Side-chain recognition between a nanobody and a Caminicella sporogenes protein

The target was the putative Se/S carrier protein-like domain-containing protein of Caminicella sporogenes, possibly a single domain of it: MIAGQNAKYYLIVFNSKNHAYYLESILKKSGYNPKLINVPKYLSKHCSLGLIIYDENIVKFSIEKIEEKKLDIYKVYKYCFKNRKKIYEVIYKS

The starting binder was a nanobody: EVQLQASGGGLVQAGGSLRLSCAASRSITEFIRNGWYRQAPGKQRELVASILPFDITLYPDSVKGRFAISRDNAENTVYLQMNSLKPEDTAVYYCNTETSFSKDFWGQGTQVTVSS

Backbone model:
């Protein structure tokens, strides 16, 4: 399900599906096409949508928009390879 | 366990400046949010500055343009530069940090008093 097993990327997990669609729309209008996914259970509270983003500048923009519009998110994860292991690090939450 | 040591408060004339420091007992790169709050007598504690990942900074309108939050990862210290101070800024200022595990840690307050 999660693409790019060895690639560094970010995953924004939403508590509100409408807010996931909203941010996706804003990013598309700005010229970035994030990947919308159903988030695996171990990364969410329940059936949640998420956005996969590879570009750190887009992640920064996304967090700024989340704060500005008070979007209801669960967590933002950084997926990376650390100490020979693949991990999701929490880098932001509401 | 994170310990925070706030300092730099004092008495200053209106229009003056102060710089508050918040030294952390652990690397501040482990924190997902660092903030400064203030509480004046009879008022609720209010956020005055936050610094988030990617150096995103947030300020309420009451201090925007006058206050600047920053951090020095090498010194494990978060700063609040307060310029153009007004008597309304008189309060006890608290630093705060939030970890990825939903734990908030608070420093002791430092008094800032701005005279007319």
């Amino acid at each position: 399900m999660i693409a790019g097993q060895n690639a560094k990327y970010y995953l924004i997990v939403f508590n509100s599906k409408n807010h996931a669609y909203y941010l996706e729309s804003i990013l598309k209008k700005s010229g970035y096409n994030p990947k919308l996914i159903n988030v695996p259970k171990y990364l969410s509270k329940h059936c949640s949508l998420g956005l996969i983003i590879y570009d750190e500048n887009i992640v920064k923009f996304s967090i700024e928009k989340i704060e500005e519009k008070k979007l209801d998110i669960y967590k933002v994860y950084k997926y990376c390879f650390k100490n020979r292991k693949k991990i999701y690090e929490v880098i932001y939450k509401s | 366990e994170v310990q925070l040591q706030a300092s730099g408060g004092g008495l200053v004339q209106a229009g003056g400046s102060l710089r508050l420091s918040c030294a952390a007992s652990r690397s501040i790169t482990e924190f997902i949010r660092n903030g400064w709050y203030r509480q004046a007598p009879g008022k609720q504690r209010e956020l005055v500055a936050s610094i988030l990942p990617f150096d995103i900074t947030l300020y309420p309108d009451s201090v925007k343009g006058r206050f600047a939050i920053s951090r020095d990862n090498a010194e494990n210290t978060v700063y609040l530069q307060m310029n153009s101070l007004k008597p309304e800024d008189t309060a006890v200022y608290y630093c705060n940090t939030e970890t990825s595990f939903s734990k908030d840690f608070w420093g002791q307050g430092t008094q800032v008093t701005v005279s007319s």

The site spanned a helical face of the target (Glu56, Val59, Lys60, Ile63, Glu64, Glu67), strand residues (Tyr10, Val90, Ile91, Tyr92) and the tail at Lys93 and Ser94. The nanobody's CDR2 lay mainly against the helix, while CDR1 and CDR3 met the strand and tail. Numbering is sequential along each chain, not by an antibody scheme. Mutated residues are always the nanobody's, and their contact partners the target's. All structures and outcomes were computed from predicted interfaces, not measured.

The first round changed Phe54 to Tyr, Ile56 to Leu and Thr99 to Asn. Phe54 had nestled among target Tyr10, Glu56, Val59, Lys60, Ile63 and Ile91. Ile56 had rested on Lys60, Ile63 and Glu64, and Thr99 had grazed Lys93. Against the starting design, the combination was computed to be strongly unfavorable. No reliable complex emerged, perhaps because a hydroxyl or a differently branched chain fitted the largely nonpolar patch poorly.

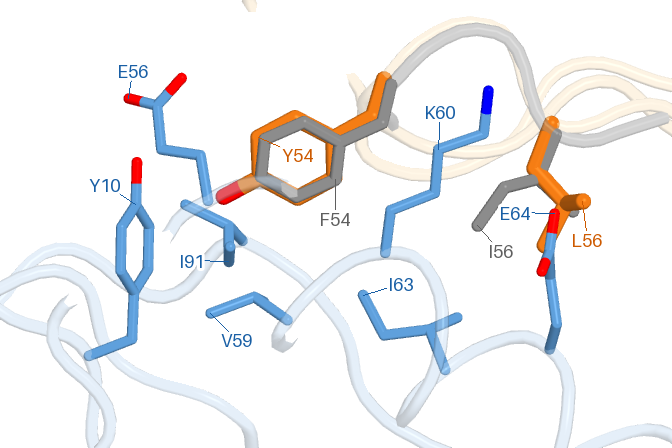
Phe54 to Tyr and Ile56 to Leu overlaid on the earlier pose near Tyr10, Lys60 and Ile63, with old side chains gray, new ones orange and target residues blue. Here and below, any dashes link polar atoms that lie close in one sampled model; only those that persist from model to model count as bonds in the text.

The second round changed Ser50 to Tyr, Pro53 to Ala and Leu58 to Thr. Ser50 had lacked a steady partner, Pro53 had brushed Ile91, and Leu58 had leaned on Glu67. This set was computed to be favorable and became the best design so far. Tyr50 lay against Glu67 and hydrogen-bonded to it, while Ala53 and Thr58 made only faint contact. Binder Ile32 gained Val90 and Leu52 gained Tyr92, although Arg33 lost its salt bridge to Glu67. Tyrosine's reach and hydroxyl plausibly suited the glutamate.

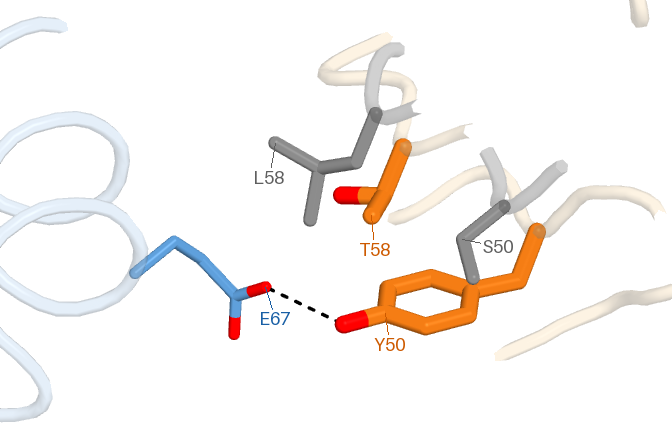
Ser50 to Tyr and Leu58 to Thr beside target Glu67.

Next came Tyr50 to Lys, at the Glu67 contact, and Ser100 to Leu in CDR3, where serine had touched Val90. The pair was computed to be unfavorable. Lys50 formed a salt bridge with Glu67, but Leu100 scarcely reached Val90. The charge pair may not have repaid the lost ring packing, or leucine may have been too bulky.

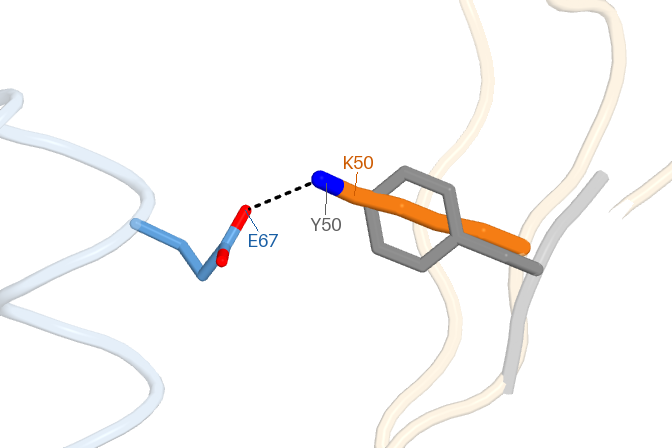
Tyr50 to Lys beside target Glu67.

Round four changed Leu52 to Val and Asp104 to Asn. Leu52 had touched Glu67 and Tyr92, whereas Asp104 had no consistent contact. The computed effect was favorable, making this the best design so far. Val52 kept only Tyr92, Asn104 still had no partner, and the Ile32 contact with Val90 and binder Glu98's salt bridge to Lys93 disappeared. These losses did not explain the gain.

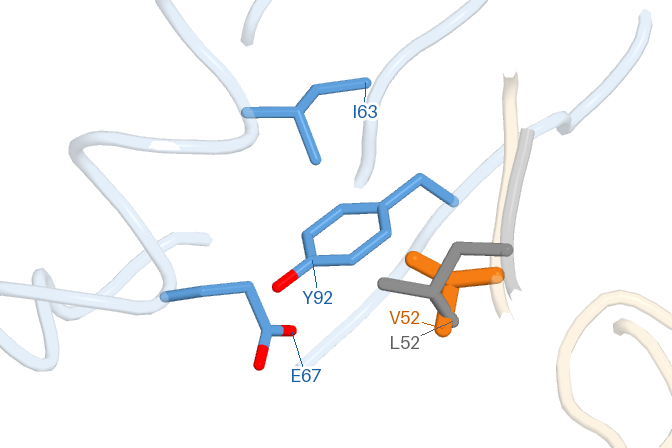
Leu52 to Val near target Ile63, Glu67 and Tyr92.

Round five combined Ile32 to Lys, Phe54 to Leu and Thr58 to Asp. Ile32 had lain against Ile91 and Lys93, Phe54 had occupied its patch, and Thr58 had by now been hydrogen-bonding to Glu67. The result was computed to be highly unfavorable, with no dependable binding mode. Like charges near Lys93 and Glu67 could have contributed, as could the missing ring.

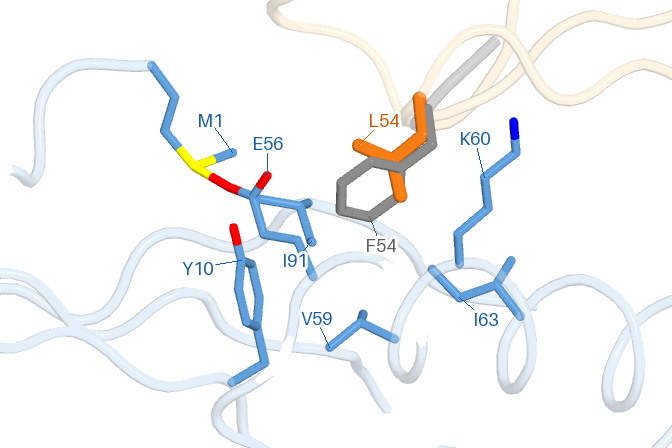
Phe54 to Leu overlaid on the earlier pose near target Tyr10, Val59, Ile63 and Ile91.

In round six, Ile32 to Asp came with Arg33 to Tyr and Ile56 to Asp. The isoleucines had covered strand and helix respectively, and Arg33 had hydrogen-bonded to the Lys93 backbone. Together these were computed to be very unfavorable, and the placement became uncertain. Carboxylates probably made poor substitutes for hydrocarbon against Ile91 and Ile63, especially with Glu64 nearby.

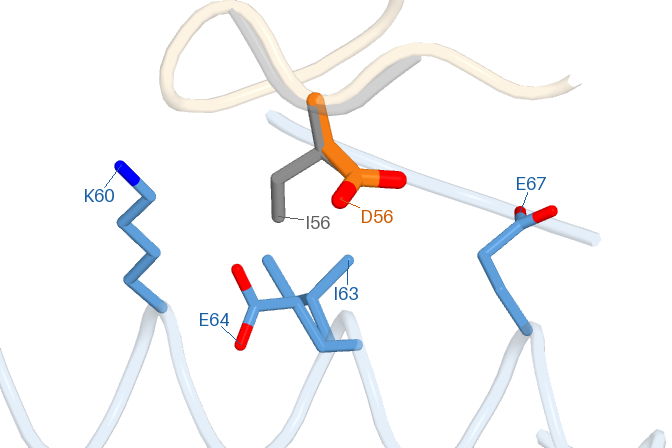
Ile56 to Asp overlaid on the earlier pose near target Lys60, Ile63, Glu64 and Glu67.

Round seven introduced Tyr50 to Ser, Val52 to Thr and Ser100 to Ala. Tyr50 had held Glu67, Val52 had met Tyr92, and Ser100 had touched Val90 while its backbone hydrogen-bonded to Lys93. The trio was computed to be markedly unfavorable and yielded no trustworthy complex. Removing the ring while putting a polar group against Tyr92 may have undermined CDR2.

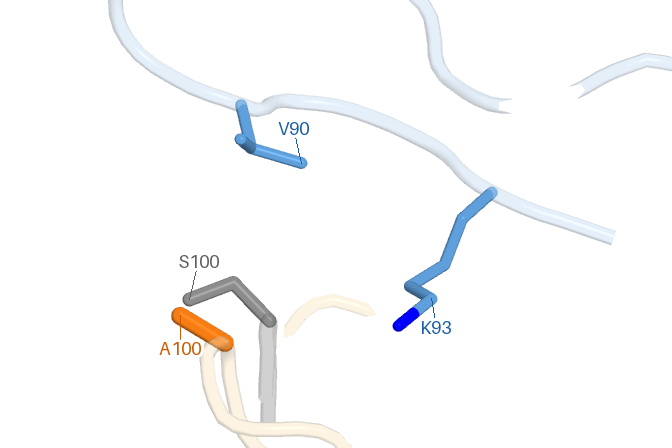
Ser100 to Ala overlaid on the earlier pose near target Val90 and Lys93.

Round eight changed Ile56 to Val, Ser100 to Ala and Phe101 to Asp. Ile56 had sat on the helix, Ser100 had engaged Val90 and Lys93, and Phe101 had skimmed Lys93. Computed to be favorable, this became the best design so far. Val56 and Ala100 preserved their predecessors' contacts, and Asp101 had no steady partner. Smaller side chains evidently sufficed, and Ala100 alone was unlikely to have caused the previous result. The contacts left the improvement unexplained.

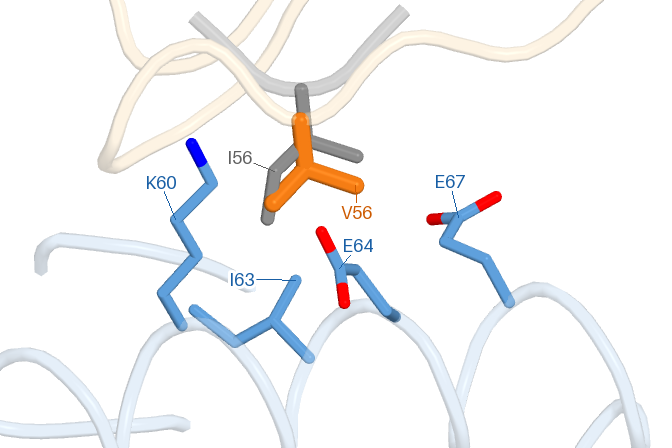
Ile56 to Val near target Lys60, Ile63 and Glu64.

Round nine brought Tyr50 to Leu, Phe54 to Arg and Val56 to Phe, replacing partners of Glu67, the nonpolar patch and the helix around Ile63. The outcome was computed to be strongly unfavorable, with no well-defined arrangement. Leucine could not hydrogen-bond through its side chain, arginine brought charge to a greasy surface, and phenylalanine may have crowded the helix.

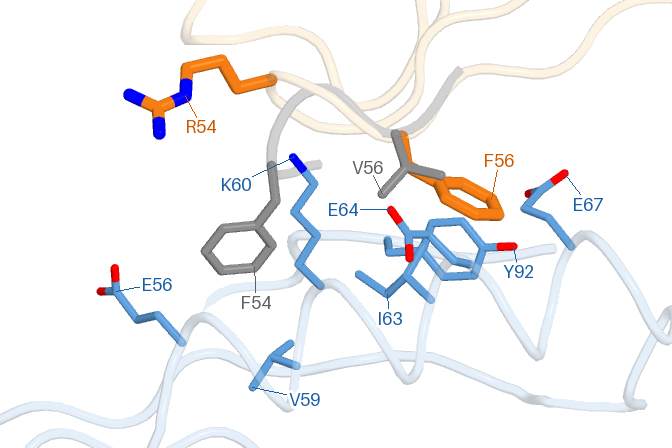
Phe54 to Arg and Val56 to Phe overlaid on the earlier pose near target Lys60, Ile63 and Glu64.

Round ten paired Ile32 to Glu and Tyr50 to Trp with Phe54 to Leu. The old residues had contacted Ile91 and Lys93, Glu67, and the nonpolar patch, respectively. These mutations were computed to be heavily unfavorable, and the docking was unreliable. Any attraction of glutamate to Lys93 apparently could not offset the disturbed packing.

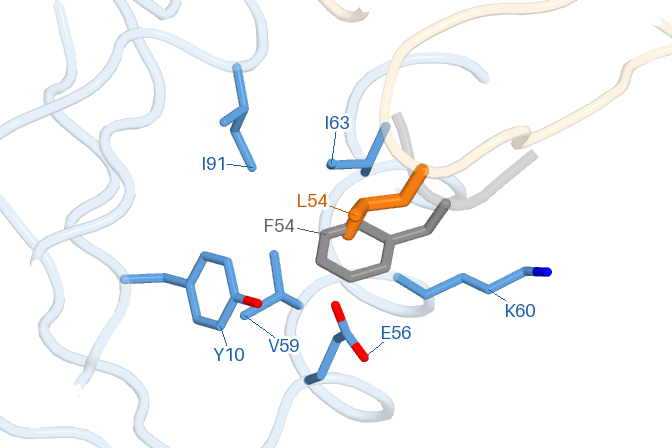
Phe54 to Leu among target Tyr10, Val59, Ile63 and Ile91.

Round eleven changed Ile32 to Val, at the Ile91 and Lys93 contact, and Thr99 to Tyr, where threonine had no lasting partner. The effect was computed to be about neutral, so the round-eight design was kept. Val32 retained both contacts and added Val90, Tyr99 grazed Lys93, and binder Glu98 regained its salt bridge. Position 32 seemed to tolerate another branched hydrocarbon, but extra contacts brought no clear benefit.

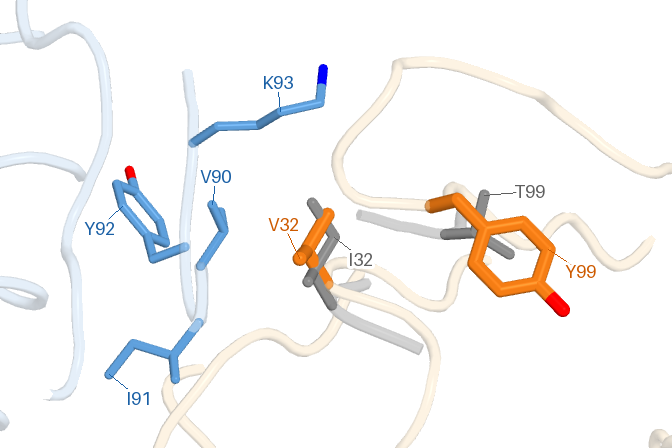
Ile32 to Val and Thr99 to Tyr near target Val90, Ile91, Tyr92 and Lys93.

Round twelve made Ala53 to Gly, Phe54 to Met and Val56 to Tyr. Ala53 had rested on Ile91, beside the residues covering the patch and helix. The set was computed to be very unfavorable and gave no convincing complex. Glycine and methionine may have loosened the loop, while tyrosine added awkward bulk.

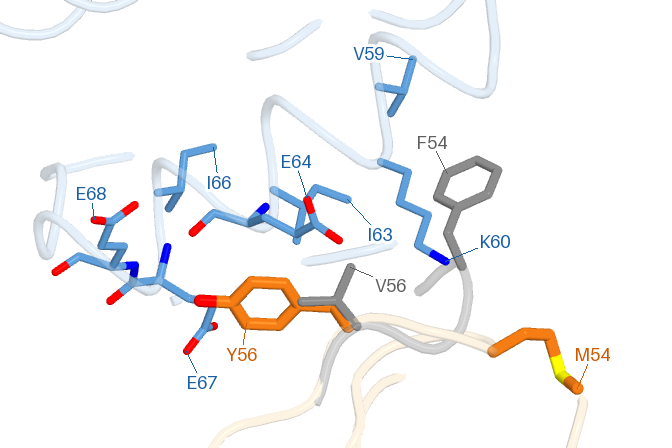
Val56 to Tyr and Phe54 to Met overlaid on the earlier pose near target Lys60, Ile63 and Glu64.

In round thirteen the mutations were Arg33 to Tyr, Phe54 to Gly and Ser102 to Tyr. Arg33 and Ser102 had both hydrogen-bonded to Lys93, and Phe54 had bridged helix and strands. The computed result was severely unfavorable, with the binder's position unresolved. Glycine presumably left the patch bare, and the tyrosines may have disrupted the bonds to the tail.

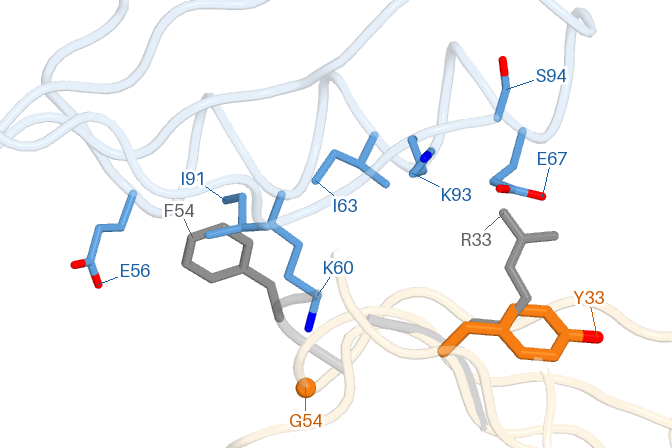
Phe54 to Gly and Arg33 to Tyr overlaid on the earlier pose near target Ile63, Ile91 and Lys93.

Round fourteen changed Tyr50 to Asn, Ala53 to Ser and Ala100 to Ile, whose original partners were Glu67, Ile91, and Val90 with Lys93. This was computed to be strongly unfavorable. Ser53 hydrogen-bonded to the Ile91 backbone and touched Tyr92, and Arg33 recovered its salt bridge. However, Asn50 hardly met Glu67, and Ile100 kept Val90 but lost the backbone bond. Thr58 also lost Glu67, and Ile32 lost Ile91. The new polar contacts seemingly could not repay these losses.

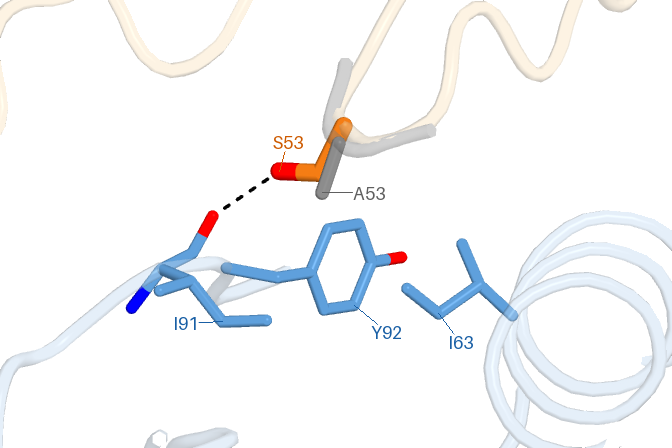
Ala53 to Ser near target Ile63, Ile91 and Tyr92.

Round fifteen combined Val52 to Trp, Ala53 to Asn and Phe54 to Glu, in a stretch that had covered Tyr92, Ile91 and the patch. It was computed to be highly unfavorable, and no credible complex formed. Tryptophan may have been too large, and glutamate costly to bury near target Glu56.

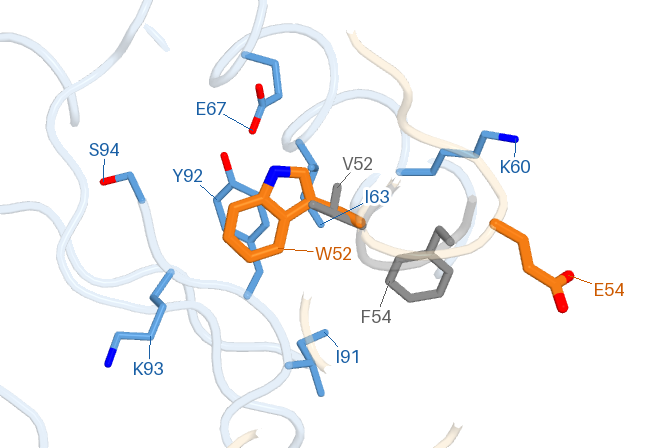
Phe54 to Glu and Val52 to Trp overlaid on the earlier pose near target Ile63, Ile91 and Tyr92.

Round sixteen changed Ile32 to Leu, Tyr50 to Phe and Phe54 to Ile, at the contacts with the strand, Glu67 and the patch. These were computed to be strongly unfavorable, leaving the binding mode in doubt. Hydrophobicity alone appeared insufficient, since shapes changed and the hydroxyl that had bonded to Glu67 was gone.

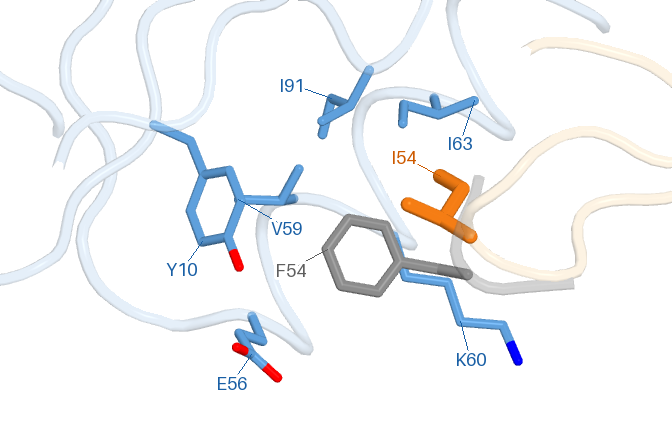
Phe54 to Ile overlaid on the earlier pose near target Tyr10, Val59, Ile63 and Ile91.

The best design overall came from round eight and carried Tyr50, Val52, Ala53, Val56, Thr58, Ala100, Asp101 and Asn104. It was computed to be far more favorable than the start, with a confidently predicted interface: EVQLQASGGGLVQAGGSLRLSCAASRSITEFIRNGWYRQAPGKQRELVAYIVAFDVTTYPDSVKGRFAISRDNAENTVYLQMNSLKPEDTAVYYCNTETADSKNFWGQGTQVTVSS

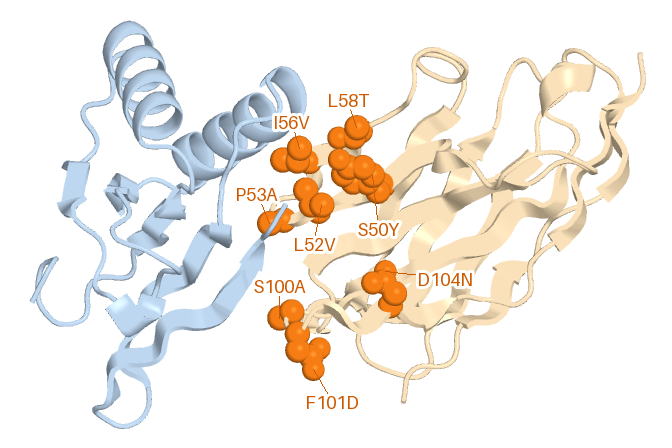
The whole final complex, with the target pale blue, the binder pale orange and side chains differing from the start as orange spheres.

The predictions favored a binder with phenylalanine at 54, spread over target Tyr10, Val59, Ile63 and Ile91. Every variant replacing it lost a reliable pose, though each carried other mutations too. Around it they favored compact nonpolar residues: Val52 on Tyr92, Ala53 on Ile91, Val56 on the helix, and isoleucine or valine at 32 on the strand. Target Glu67 was best served by Tyr50 with Thr58, and Lys93 by hydrogen bonds from Arg33, Ser102 and the backbone of a small residue at 100. Because mutations always came in groups, these preferences remained inferences. The predictions argued against charge at 32, 54 or 56, bulk at 52, 56 or 100, and giving up close packing for a salt bridge.